# Reviewing substitutions in a minibinder for an InsO family transposase

The surface this binder covers is mostly helical, with an exposed hydrophobic patch on one helix, a run of acidic and polar side chains on another, and a short stretch of strand nearby. It belongs to a transposase InsO family protein from Pseudomonadota, and the sequence may represent just one domain.

Target sequence: MFHAPAPNRLWLSDFTYVSTWVGFVYVAFVIDSYARRIVGWRVSRTAHASFVLDALEQALHERRPAHRGGLVHHSDRGSQYVSIRYTERLAEAGIEPSVGSVGDSYDNALAETINGLYKAEVIHRRGPWRSFEAVEFATLTWVDWFNHRRLLEPIGNIPPAEAEERYDVMLGEQQMAA

Starting binder, 73 residues: NDDIESTAKSAFKLYRAMRYSGDDGGDSRKMLRIAIELARFLFDDDDDDDDDEDLQDFAREVREARRRFRRRQ

Predicted complex (target, then binder):
Amino acid sequence: MFHAPAPNRLWLSDFTYVSTWVGFVYVAFVIDSYARRIVGWRVSRTAHASFVLDALEQALHERRPAHRGGLVHHSDRGSQYVSIRYTERLAEAGIEPSVGSVGDSYDNALAETINGLYKAEVIHRRGPWRSFEAVEFATLTWVDWFNHRRLLEPIGNIPPAEAEERYDVMLGEQQMAA
Amino acid sequence: NDDIESTAKSAFKLYRAMRYSGDDGGDSRKMLRIAIELARFLFDDDDDDDDDEDLQDFAREVREARRRFRRRQ
């Protein structure tokens, strides 16, 4: 299985890293599983828990989900995601945590697929990476392209943002009919 | 290209500062959109600096948004 029945019902978080001339750079993503939309991201010079928290804060800022509105946040058991700061922030936002084992859950596989696409389409396409800023701006443009222009076969060969727009239109029609 | 990159950095840095302050006026989303548009100019493999009017407009919008944000601090 699986897909979420609506936006802001299941978010997935994961991170990866990129080698540059000045060391490793860490990249965190928060993904809304309904349409596979990247709703938060952060490129960081360090692997402290704060970079995954910053990606979460971006998602919260952009999506403004209802407090205790049924949103579940899923991650692996990585130290960043089970930290007190991260788990308290989820509780403050009224988001239910879900922490899975590393392995075969569909939610983990989706996050790993997004990391793989990021590496193939950004990191391996360009290099060597000379600076943190180059990675940051390449990630900025890729996320925007992924969300608004990349066609995803699992959601019907439309971009994630279009899939969410269709959901919003459908929801508005239901409310008018009522 | 240095002006485009500098303006994109300024816009993105301002967006993040507005996000951390909790301000959700239209300025934070505008700064993010400006940063995206300017980053596209940096990474597209065609026509990389033909649009001086857009850059000047973006730079003005970043300066004005920064001034408004500083007044709220």
């Amino acid at each position: 299985m699986f897909h979420a029945p609506a936006p802001n019902r299941l978010w997935l978080s994961d991170f990866t890293y990129v080698s540059t001339w000045v060391g490793f750079v860490y990249v965190a993503f928060v993904i809304d599983s309904y349409a596979r939309r990247i709703v938060g991201w952060r490129v960081s010079r360090t692997a402290h828990a704060s970079f995954v928290l910053d990606a979460l804060e971006q998602a919260l800022h952009e999506r403004r989900p209802a407090h205790r509105g049924g949103l579940v946040h899923h991650s692996d058991r990585g130290s960043q995601y089970v930290s007190i700061r991260y788990t308290e922030r989820l509780a403050e936002a009224g988001i239910e945590p879900s922490v899975g084992s590393v392995g075969d859950s569909y939610d983990n596989a989706l996050a790993e697929t997004i990391n793989g696409l990021y590496k193939a389409e950004v990191i391996h396409r360009r290099g060597p990476w000379r600076s943190f800023e180059a990675v940051e701006f390449a990630t900025l443009t890729w996320v925007d392209w992924f969300n608004h222009r990349r066609l995803l076969e699992p959601i019907g060969n439309i971009p994630p943002a279009e899939a969410e727009e269709r959901y919003d239109v459908m929801l508005g029609e239901q409310q008018m009919a009522a | 290209n240095d002006d485009i990159e500098s303006t994109a950095k300024s816009a993105f840095k301002l967006y993040r500062a507005m996000r951390y302050s909790g301000d959700d006026g239209g300025d934070s989303r505008k700064m993010l959109r400006i940063a995206i548009e300017l980053a596209r100019f940096l990474f597209d493999d065609d026509d990389d600096d033909d649009d001086d009017e857009d850059l000047q407009d973006f730079a003005r919008e970043v300066r004005e948004a920064r001034r408004r944000f500083r007044r709220r601090q």

The binder meets this surface mainly through its first two helices. All structures and outcomes here come from computational prediction of the interface, with nothing measured. Each variant is built on the baseline, meaning the best design so far, and compared with it.

## S28->A

With S28->A, predicted affinity for the target falls sharply. In the baseline, the binder's S28, in helix 2, hydrogen-bonds to target H61. Alanine lacks the hydroxyl, and the variant cannot be placed reliably on the target. This suggests that the small polar contact helps position the helix, so serine stays.

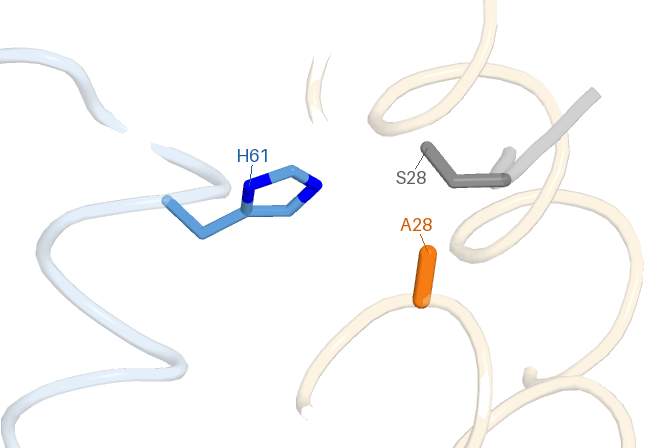
S28->A is overlaid on the baseline pose near target H61, with the old side chain in gray, the new one in orange and target residues in blue. Dashes in these pictures mark polar contacts in a single prediction; the discussion ignores those that don't recur across predictions.

## A8->V

The variant carrying A8->V is a tighter predicted binder than the baseline. Both side chains rest against target F137 from helix 1, and the binder's L42 now touches that ring too. Valine's extra methyl groups probably fill out the hydrophobic packing around it. V8 is carried forward.

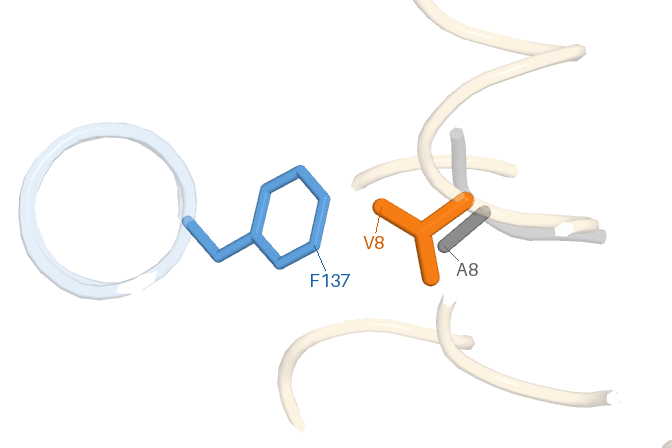
A8->V is shown beside target F137.

## Y15->R

Relative to the baseline, Y15->R greatly weakens the modelled association. The binder's Y15, in helix 1, hydrogen-bonds to target E62. Arginine could in principle pair with that glutamate, yet no dependable binding mode emerges. The rigid ring and placed hydroxyl may matter more than a complementary charge, and tyrosine is retained.

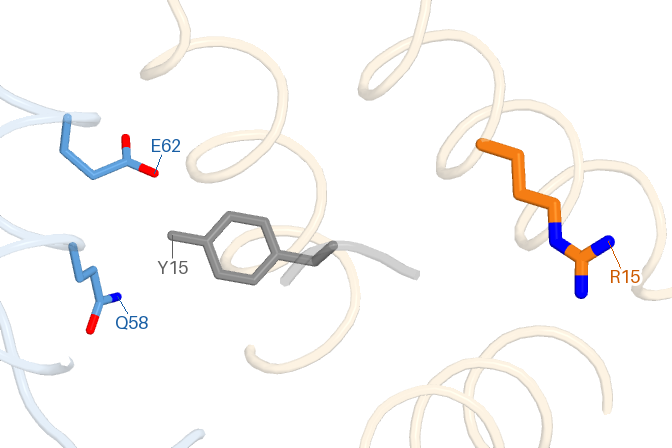
Y15->R is superimposed on the baseline pose with target Q58 and E62.

## L32->P

L32->P brings a large drop in computed affinity. The binder's L32 only grazes target E62 and L140, but with proline the position of the whole binder becomes uncertain. Proline lacks the amide hydrogen that a helix needs, so disruption of helix 2 is the likelier cause. Leucine stays.

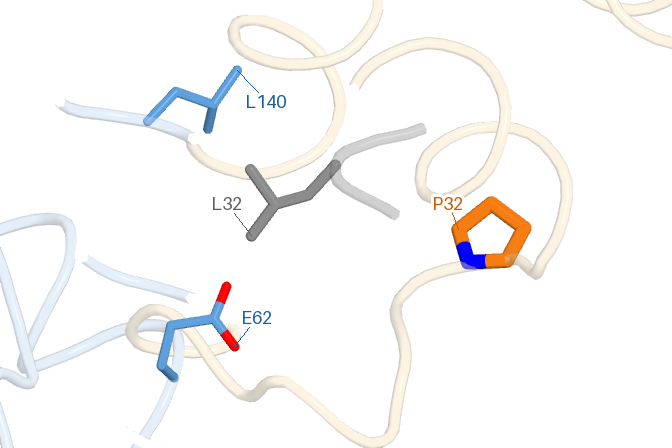
L32->P is laid over the baseline pose near target E62 and L140.

## V8->P

With V8->P, the binder is predicted to be far looser than the baseline. Valine lies against target F137, whereas the proline variant has no trustworthy pose. The two residues are similar in size, which points to distortion of the helix 1 backbone. V8 remains.

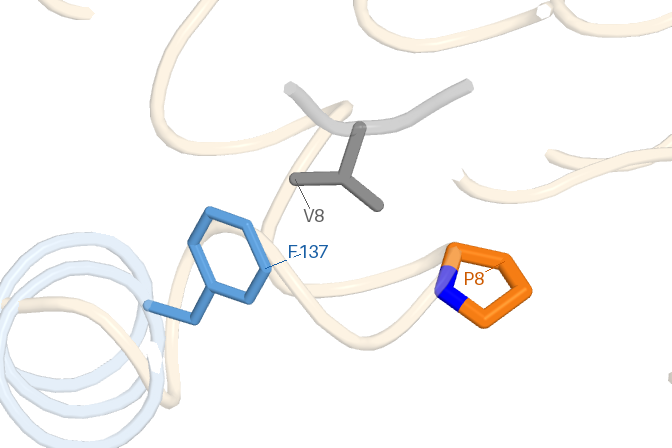
V8->P is overlaid on the baseline pose beside target F137.

## F12->L

Compared with the baseline, F12->L strengthens the predicted association. In helix 1, phenylalanine contacts target W41 and E136, while leucine keeps E136 and trades W41 for L140. The binder's K9 also gains contact with target F137, and its Y15 with target Q58. The smaller, more adaptable side chain may let the helix settle closer. L12 joins V8 in the baseline.

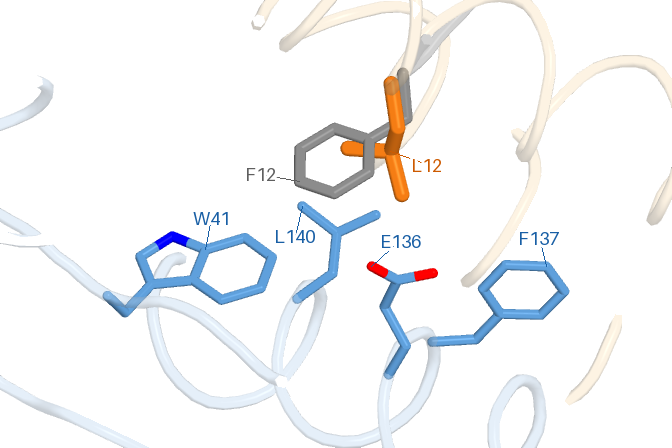
F12->L is shown among target W41, E136, F137 and L140.

## V8->W

For V8->W, modelled affinity is much worse. Tryptophan keeps the contact with target F137 and adds E136, but the binder's K9 loses F137 and its L12 loses both E136 and L140. The bulky ring apparently props its neighbors away from the surface. Position 8 seems to suit a modest side chain, larger than alanine yet compatible with the helix, so valine stays.

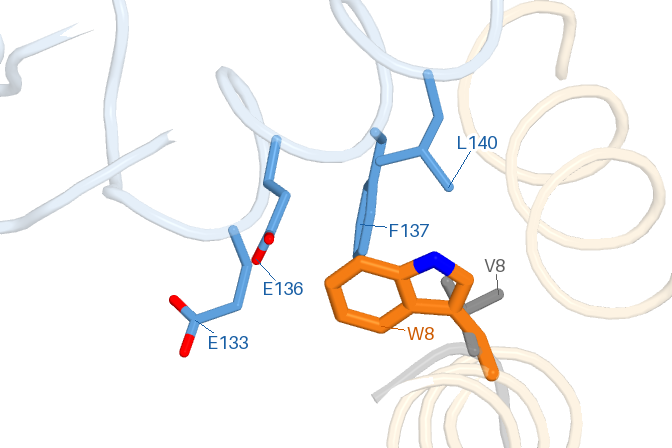
V8->W is shown with target E133, E136, F137 and L140.

## R16->G

The R16->G variant is a looser predicted binder than the baseline. From helix 1, the binder's R16 forms a salt bridge with target E136 and leans against target R42 despite their like charges. Glycine makes no lasting contact. The binder's R19 picks up target E57, but its K9 loses F137. The salt bridge probably outweighs the nearby repulsion, though glycine may also destabilize the helix. Arginine is kept.

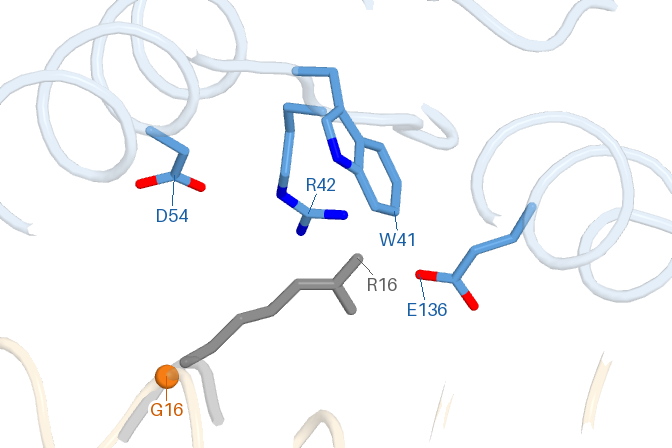
R16->G is shown with target W41, R42, D54 and E136.

## E5->M

Relative to the baseline, E5->M leaves the computed association about the same. Either side chain lies against target F137 from early in helix 1, so added hydrophobicity here offers no evident benefit. Elsewhere, the binder's R40 exchanges its salt bridge to target D144 for contact with T141. E5 is retained.

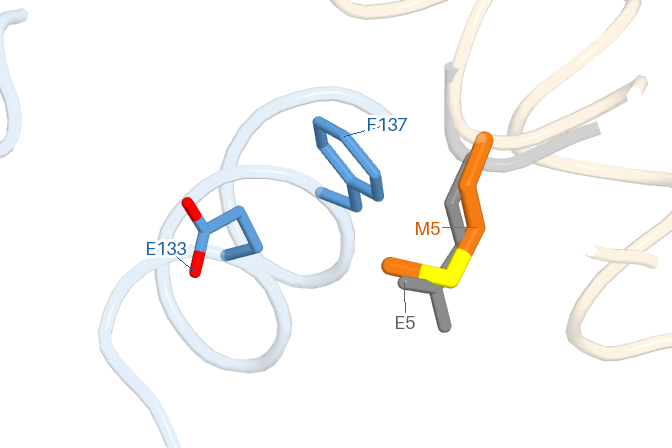
E5->M is shown near target E133 and F137.

## K9->R

With K9->R, predicted affinity is maintained. The binder's K9, in helix 1, contacts target E133 and F137 and forms a salt bridge with E133. Arginine preserves the packing without the bridge, suggesting that a long side chain across this patch matters more than that particular ion pair. The baseline keeps lysine.

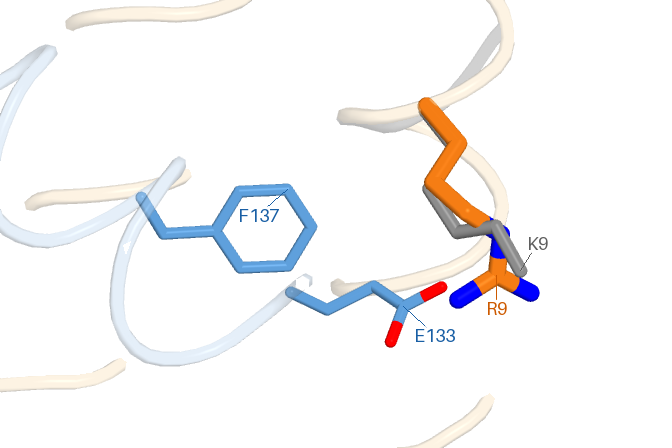
K9->R is shown beside target E133 and F137.

## I36->W

The variant with I36->W is expected to bind far more loosely than the baseline. The binder's I36, in helix 2, fits against target L140 and D144. With tryptophan, the prediction settles on no reliable arrangement, plausibly because the ring is too large for that space. Isoleucine stays.

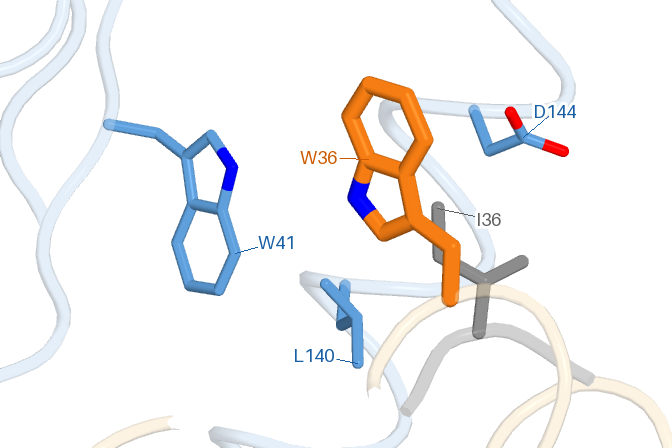
I36->W is superimposed on the baseline pose with target W41, L140 and D144.

## D23->Q

Against the baseline, D23->Q makes little difference to the modelled association. In the loop between helices 1 and 2, the binder's D23 makes a backbone hydrogen bond to target R64. Glutamine merely brushes target H61 and R64, so that bond seems dispensable. D23 is kept.

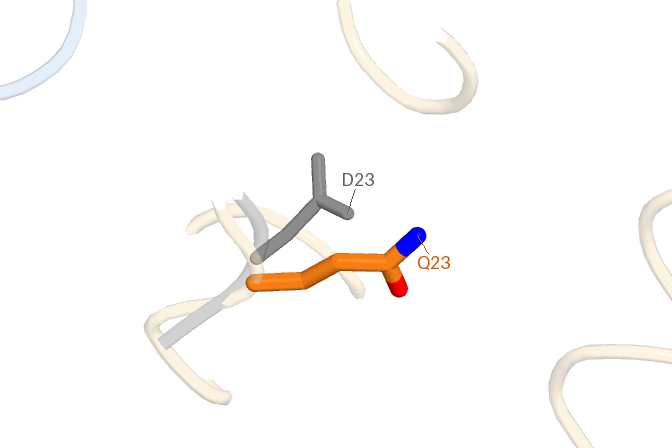
D23->Q is shown with no target residue close enough to draw.

## L42->Y

L42->Y improves predicted affinity for the target. In helix 2, the binder's leucine touches target F137, while tyrosine reaches both F137 and A134. The binder's A39 gains contact with F137, and its E5 moves against the like-charged target E133, while its F43 loses target T141. Broader coverage of the hydrophobic patch likely outweighs these costs. Y42 is carried forward with V8 and L12.

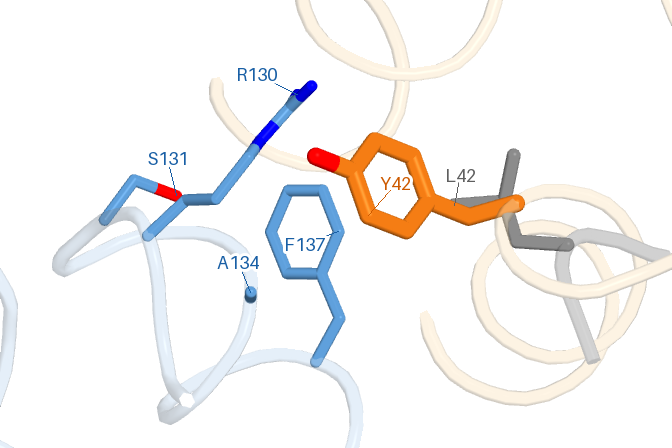
L42->Y is shown with target R130, S131, A134 and F137.

## S21->A

With S21->A, the binder is predicted to be about as tight as the baseline. Neither residue at this position near the end of helix 1 makes a persistent target contact, consistent with the lack of effect. Serine remains.

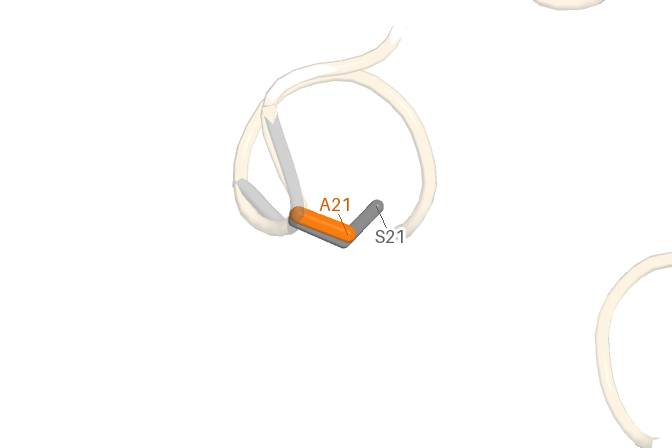
S21->A is shown with no target residue within drawing range.

## I36->W

Relative to the baseline that now includes Y42, I36->W again greatly weakens the predicted association. Isoleucine still sits against target L140 and D144, and the tryptophan variant again lacks a credible pose. The change at binder position 42 has apparently made no room here, and I36 stays.

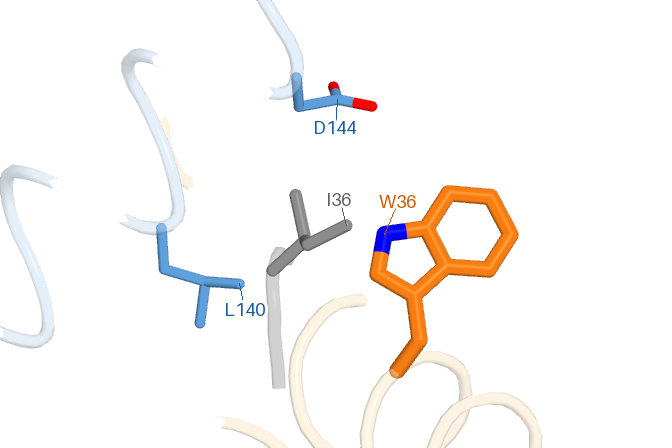
I36->W is laid over the baseline pose near target L140 and D144.

## R40->K

For R40->K, computed affinity falls steeply. The binder's R40, in helix 2, contacts target T141 and forms a salt bridge with D144. Lysine keeps the bridge but loses T141. Arginine's broad, flat guanidinium group may fit this site better, although the contacts alone do not explain so large a drop. Arginine is retained.

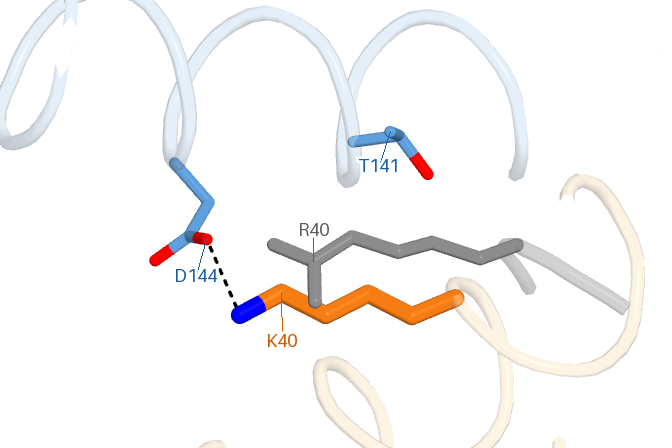
R40->K is shown beside target T141 and D144.

## The resulting design

The best design combines A8->V + F12->L + L42->Y. It is predicted to bind far better than the starting design, and its interface is modelled with confidence.

Final binder sequence: NDDIESTVKSALKLYRAMRYSGDDGGDSRKMLRIAIELARFYFDDDDDDDDDEDLQDFAREVREARRRFRRRQ

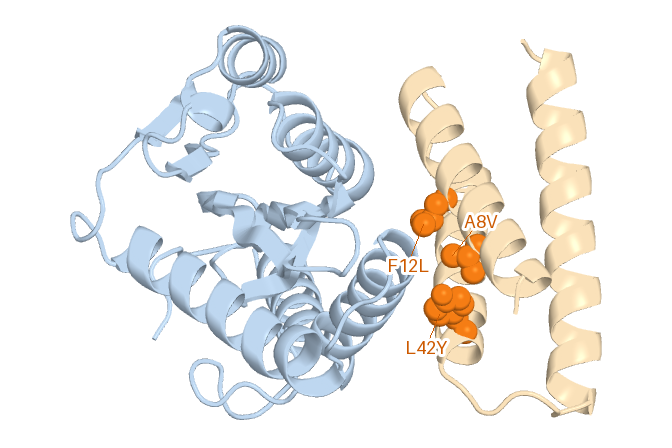
The final complex has the target in pale blue, the binder in pale orange and the side chains that differ from the start as orange spheres.

## What this target wants from a binder

The predictions favor close, well-sized packing over the hydrophobic patch at target A134, F137 and L140. On the binder, that means a compact valine at 8, leucine over phenylalanine at 12, isoleucine at 36 and a larger aromatic such as tyrosine at 42. The binder's E5, K9, A39 and F43 complete the cover of F137, though A39 and F43 are not varied here.

Around that patch, the predictions favor specific polar side chains on the binder: tyrosine at 15 for target Q58 and E62, arginine at 16 for D54 and E136, serine at 28 for H61, and arginine at 40 for T141 and D144. The binder's R19, R29 and R33 add modelled salt bridges to target D54, E62 and D144, respectively, but their importance is untested.

Binder positions 5, 9, 21 and 23 tolerate the substitutions tried, without predicted gain. The models argue against proline within the contacting helices, tryptophan at 8 or 36, glycine at 16 and alanine at 28. They also caution against choosing by charge alone, as with arginine at 15 or lysine at 40.